Shaping a nanobody against a Rhodococcus LGFP repeat protein

The target is an LGFP repeat-containing protein from Rhodococcus, possibly a single domain of it. The modeled binding site spans a helix, neighboring loops and a strand near the C terminus.

Target sequence: MAGAQPATSVAAGCRSYWPSPYPVCDDLKDLYTSLGGPAGPLGLPTSAQQPYGVDGLRQTFTGGAIVWTPATGAYLE

Starting nanobody: QVQLVESGGGLVQAGGSLKVSCAASGRPVSALSTAWFRQAPGKEREFVSGIDIDGNTYYADSVKGRFTISRDNTKNTVSLQMDSLKPEDTAVYYCAAVPGRIRDIRDERWYFYWGQGTQVTVSS

Folding the sequences together gives this model.
Amino acid sequence: MAGAQPATSVAAGCRSYWPSPYPVCDDLKDLYTSLGGPAGPLGLPTSAQQPYGVDGLRQTFTGGAIVWTPATGAYLE
Amino acid sequence: QVQLVESGGGLVQAGGSLKVSCAASGRPVSALSTAWFRQAPGKEREFVSGIDIDGNTYYADSVKGRFTISRDNTKNTVSLQMDSLKPEDTAVYYCAAVPGRIRDIRDERWYFYWGQGTQVTVSS
């Protein structure tokens, strides 16, 4: 479980990767797990999913970042 | 969801030319970092060539000057023109892609979507 998640420790479509406190969710999770998740080149999450632009999300990892928007889907930044 | 289908493989004599193509569906190739890898029997899969979303091209030293990667946004394909082919180029050629930018286009771990491969055989 993510230690930094205050009220919702696990939402539908999210997965946590100890020791990171930040879950990876939904379309960002799909790309992340497809690249091997914490064992892959991105490594562990280093931030929560955060707002990006008007309707997107961004999350950082030791090896990079994933952005998602409804228009683009998930992609590596 | 991206699907990749390679085509254009075959048998060619040494010194000849061949073009392999990778047709993508699900996302425009302009939004994909795309690379060709190859694997000969008993050898590790190796990077051949890549093209990133900015249009920069990359080549393994062993193919530089002989192979040319290109992208056709209208056909949604990435192609590899292979000239001056050598028997050492014999391998299954794989197209691989991932949406966005990657740290090392040569590192196969960055690619999630993979085609089934197309056989290229160069006879002496």

All structures and binding effects here are computed, and none has been checked by experiment. Residues are numbered sequentially along each chain, without an antibody scheme.

The starting nanobody engages mostly through CDR3, its third binding loop. Its V98, P99 and R101 lie along the target strand at Y75 and L76, its R109 and W110 meet the target loop around P41, and its F112 reaches the helix. From CDR1, R27 hydrogen-bonds to the backbone of target T72 and A74. Each variant is compared with its parent, the best design so far, and is carried forward only if it ranks higher.

R103L, in CDR3, ranks lower than the starting design. The arginine rests against target G63, while leucine finds no lasting contact, perhaps because it is too short or too nonpolar for this loop.

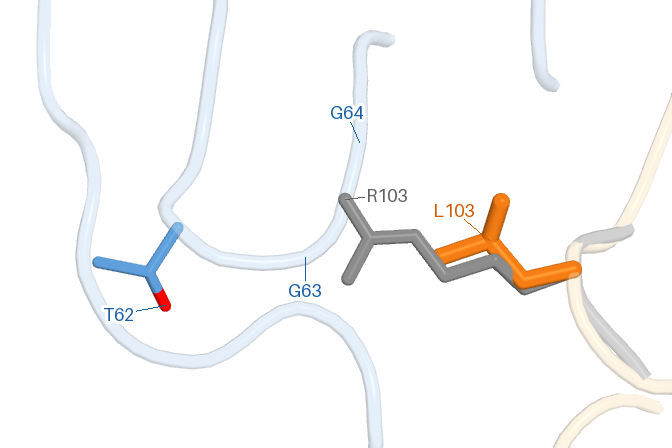
R103L near target T62, G63 and G64, with the old side chain gray, the new one orange and target residues blue. Each close-up shows one of several predicted models, with close polar atoms joined by dashes; the text counts only contacts that most of the models share.

D52G/G100I/R101G is strongly disfavored by the calculation. In the parent, D52 of CDR2 has no regular target partner, G100 grazes target Y75 and L76, and R101 shares a backbone hydrogen bond with that leucine. The variant cannot be placed reliably on the target, and the loss cannot be assigned to one mutation.

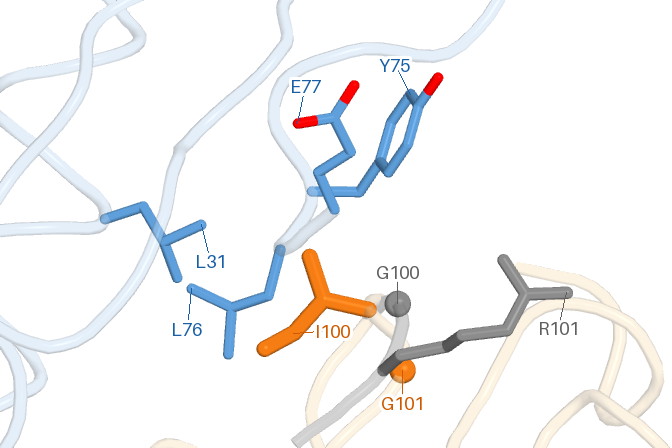
G100I and R101G overlaid on the parent's pose, near target Y75, L76 and E77.

P99R ranks far lower. The binder's proline sits against target Y75 and forms a backbone hydrogen bond with target L76, whereas arginine leaves no dependable binding geometry. A compact, rigid ring probably suits this strand better than a long, charged chain.

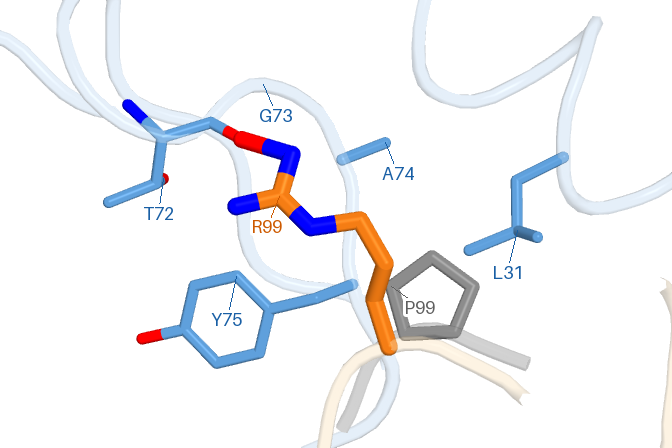
P99R beside target L31, A74 and Y75.

The calculation also strongly disfavors Y111D. This CDR3 tyrosine only brushes target L35, yet with aspartate the binding position becomes uncertain. So faint a contact does not explain the loss; the ring may help support the loop itself.

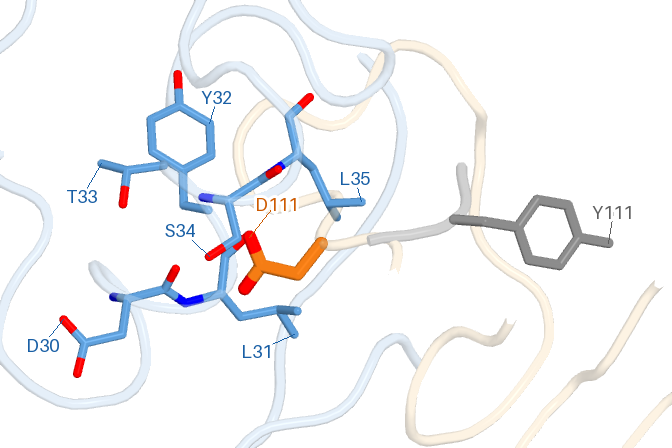
Y111D overlaid on the parent's pose, beside target D30 through L35.

L32F/G100V/W110F ranks far below the parent. Binder L32, in CDR1, has no steady target contact, but W110 nestles against the target's nonpolar P41, L42 and L76. No reliable complex emerges. The smaller ring or the added bulk at binder position 100 could be responsible, though neither is isolated here.

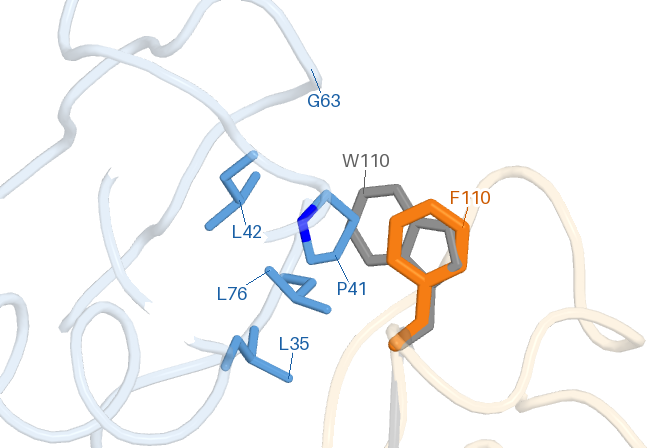
W110F overlaid on the parent's pose, near target P41, L42 and L76.

P28A/I102P/R103K is strongly favored and becomes the parent. Binder position 28, in CDR1, has no lasting target contact before or after, and position 102 still just skims target L76. Where arginine leaned on target G63, lysine now hydrogen-bonds to its backbone. That bond may help, as may a loop stiffened by proline, but the gain belongs to the three mutations together.

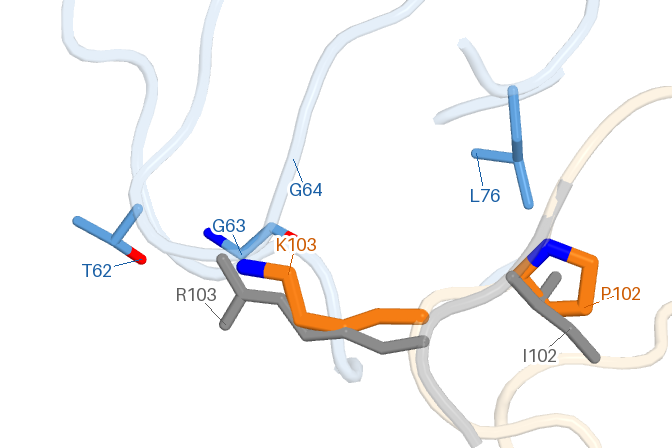
R103K and I102P with target T62, G63, G64 and L76.

F112W ranks higher and is carried forward. Phenylalanine touched only target S34, while tryptophan spreads over D30, L31 and S34 on the target helix and hydrogen-bonds to the serine. Its broader ring system and its NH donor, which phenylalanine lacks, plausibly account for the improvement.

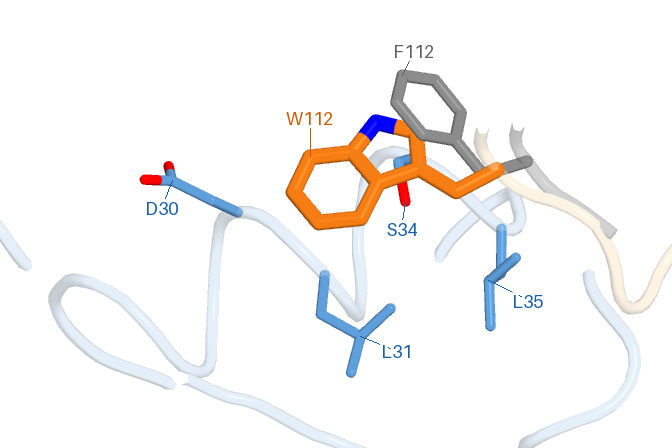
F112W against target D30, L31, S34 and L35.

With G100L/Y111F, the design ranks much lower. Both original residues touch the target only lightly, and the variant has no trustworthy placement. Leucine may disturb a backbone shape that glycine allows, or the tyrosine hydroxyl may matter within the binder.

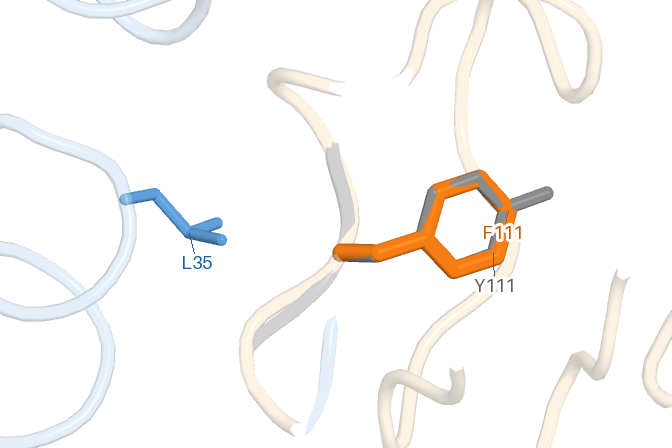
Y111F overlaid on the parent's pose, near target L35.

P99L/R101H is heavily disfavored. It replaces both binder residues that form backbone hydrogen bonds with target L76, and no convincing complex results. Such bonds need no particular side chain in principle, so the mutations may act by shifting how the loop lines up with the strand.

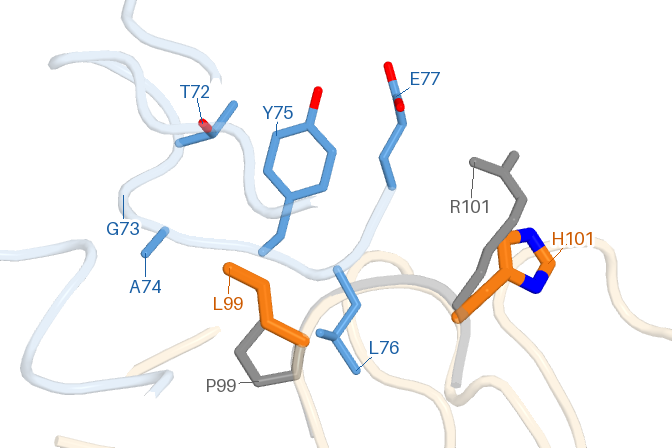
P99L and R101H overlaid on the parent's pose, along target T72 through E77.

Y111S ranks far lower. The parent's slight contact with target L35 gives way to an unresolved binding position. Since neutral serine fares badly too, the earlier aspartate result is unlikely to reflect charge alone, and loss of the large tyrosine side chain is the common thread.

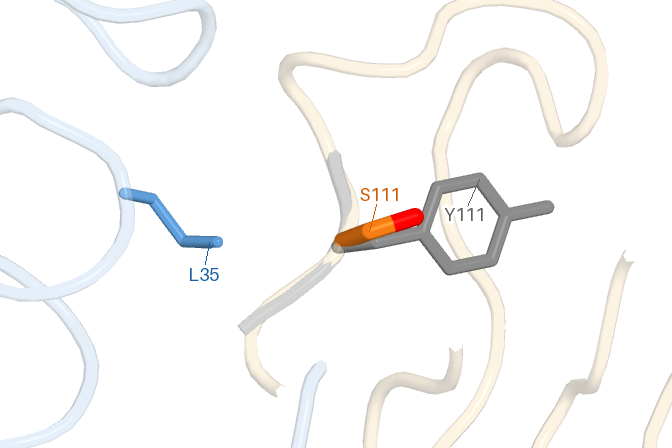
Y111S overlaid on the parent's pose, beside target L35.

The calculation strongly disfavors G100S/P102L/W112F. The variant gives up the tryptophan that bonded to target S34, along with a glycine and a proline near the target strand, and cannot be positioned with confidence. Phenylalanine has already ranked below tryptophan here, but altered loop shape may add to the cost.

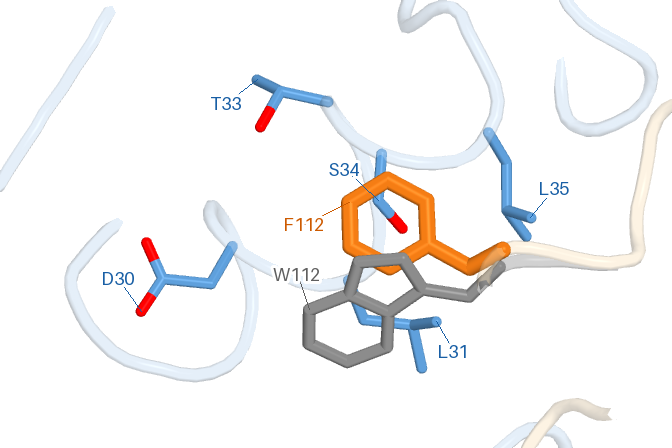
W112F overlaid on the parent's pose, near target D30, L31, S34 and L35.

P99I/K103S/Y111F also ranks much lower. Isoleucine keeps the contact with target Y75 and the backbone bond to target L76. Serine hydrogen-bonds to the backbone of target G63, which the lysine simply rests against in this parent, and phenylalanine still grazes target L35. Farther off, binder R27 loses its bond to target A74. The local contacts do little to explain so large a drop.

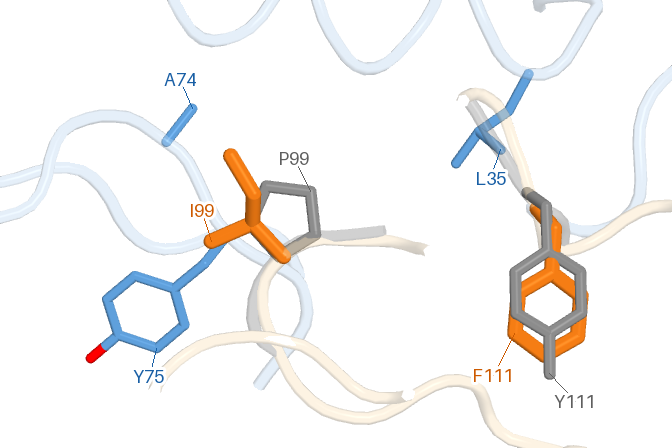
P99I and Y111F with target L35, A74 and Y75.

D104R/W112A is favored by the calculation and becomes the new parent. Neither residue at CDR3 position 104 holds a steady target contact. Alanine gives up tryptophan's hydrogen bond and sits against target S34 and L35, while binder P99 gains a contact with target L31. A small side chain may let the loop settle closer to the helix, although the charge reversal at 104 could also contribute.

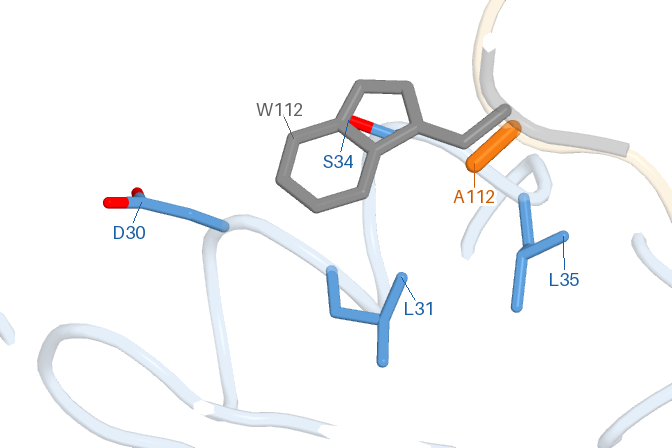
W112A beside target D30, L31, S34 and L35.

G100N/R101K/A112E ranks far below this parent. The mutations affect residues facing both the target strand and the helix, and no reliable arrangement is found. Glutamate may be unwelcome beside the target's nonpolar L35 and acidic D30, but the binder also loses G100 and R101, so the cause stays open.

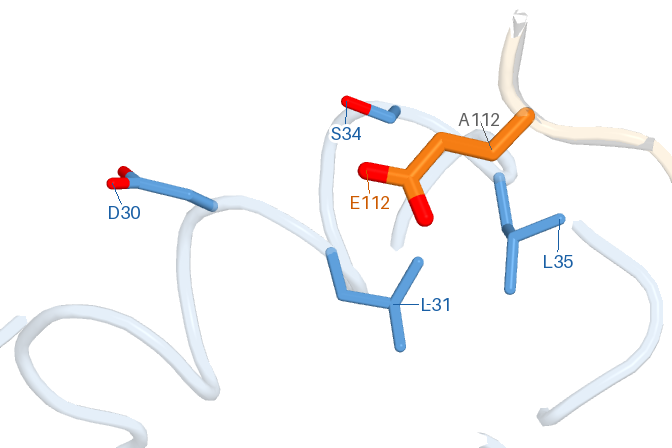
A112E overlaid on the parent's pose, near target D30, L31, S34 and L35.

R104D/R109K/A112F is strongly disfavored. Binder position 104 remains without a stable partner. Lysine keeps the contact with target P41 but lacks the hydrogen bond that R109 makes to the backbone of target G40. Phenylalanine touches target S34 without L35, and binder P99 loses target L31, consistent with a bulky ring holding the loop away from the helix.

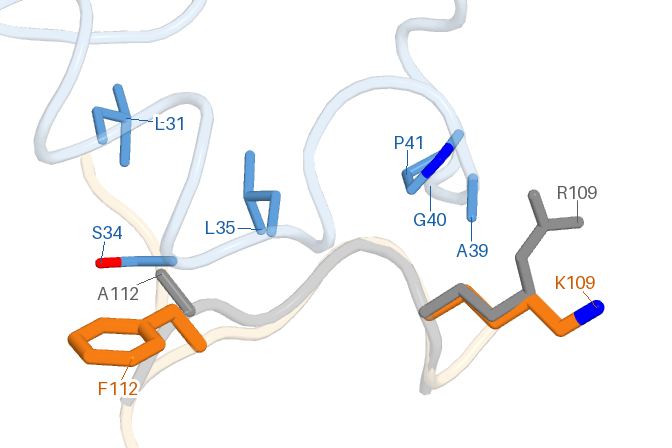
R109K and A112F with target L31, S34, L35, G40 and P41.

W110F, now on its own, ranks lower. Phenylalanine retains target P41 but no longer reaches target L42 or L76, and binder P99 again parts from target L31. This nonpolar patch seems to need the full width of tryptophan.

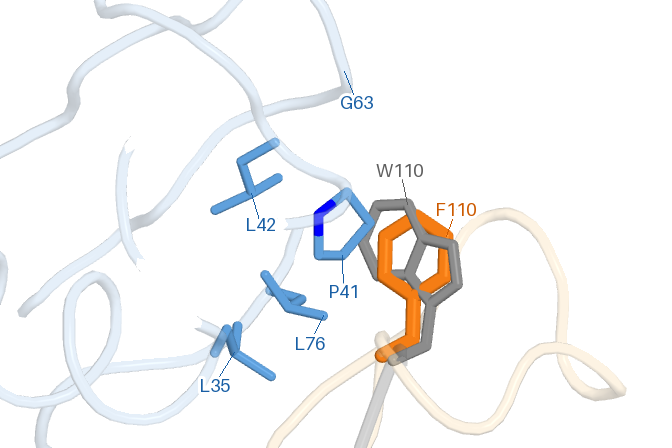
W110F among target L35, P41, L42 and L76.

The best design overall carries P28A/I102P/R103K/D104R/F112A relative to the start. It ranks far higher than the starting nanobody, and its interface is predicted with confidence.

Final nanobody: QVQLVESGGGLVQAGGSLKVSCAASGRAVSALSTAWFRQAPGKEREFVSGIDIDGNTYYADSVKGRFTISRDNTKNTVSLQMDSLKPEDTAVYYCAAVPGRPKRIRDERWYAYWGQGTQVTVSS

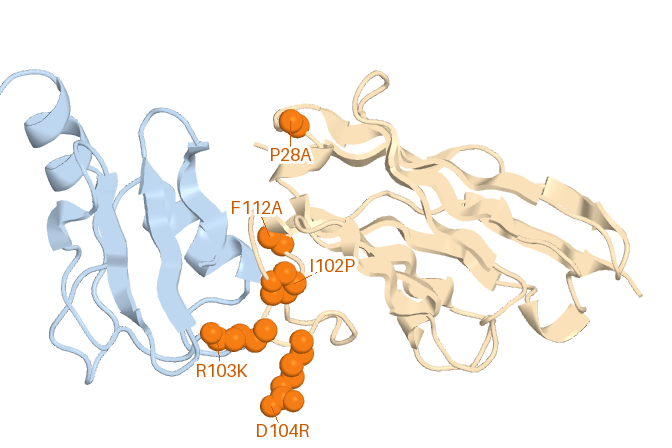
The final complex, with the target pale blue, the binder pale orange and side chains that differ from the start as orange spheres.

The predictions favor a binder whose CDR3 pairs with the backbone of target L76 through P99 and R101, and covers the nearby nonpolar surface with V98, P99 and a broad tryptophan at 110. Arginines at binder positions 27 and 109 add hydrogen bonds to the target backbone. Facing the helix at binder position 112, tryptophan ranks above phenylalanine, and alanine ranks higher still when accompanied by R104. Lysine at 103 is favored in the company of A28 and P102, though it holds no steady contact in the final model.

The calculations argue against arginine at binder position 99, leucine at 103, phenylalanine at 110 and small polar residues at 111. They also suggest keeping G100, since every variant replacing it ranks far lower, although always with other mutations present. Y111 and probably G100 appear to matter well beyond their slight contact with the target.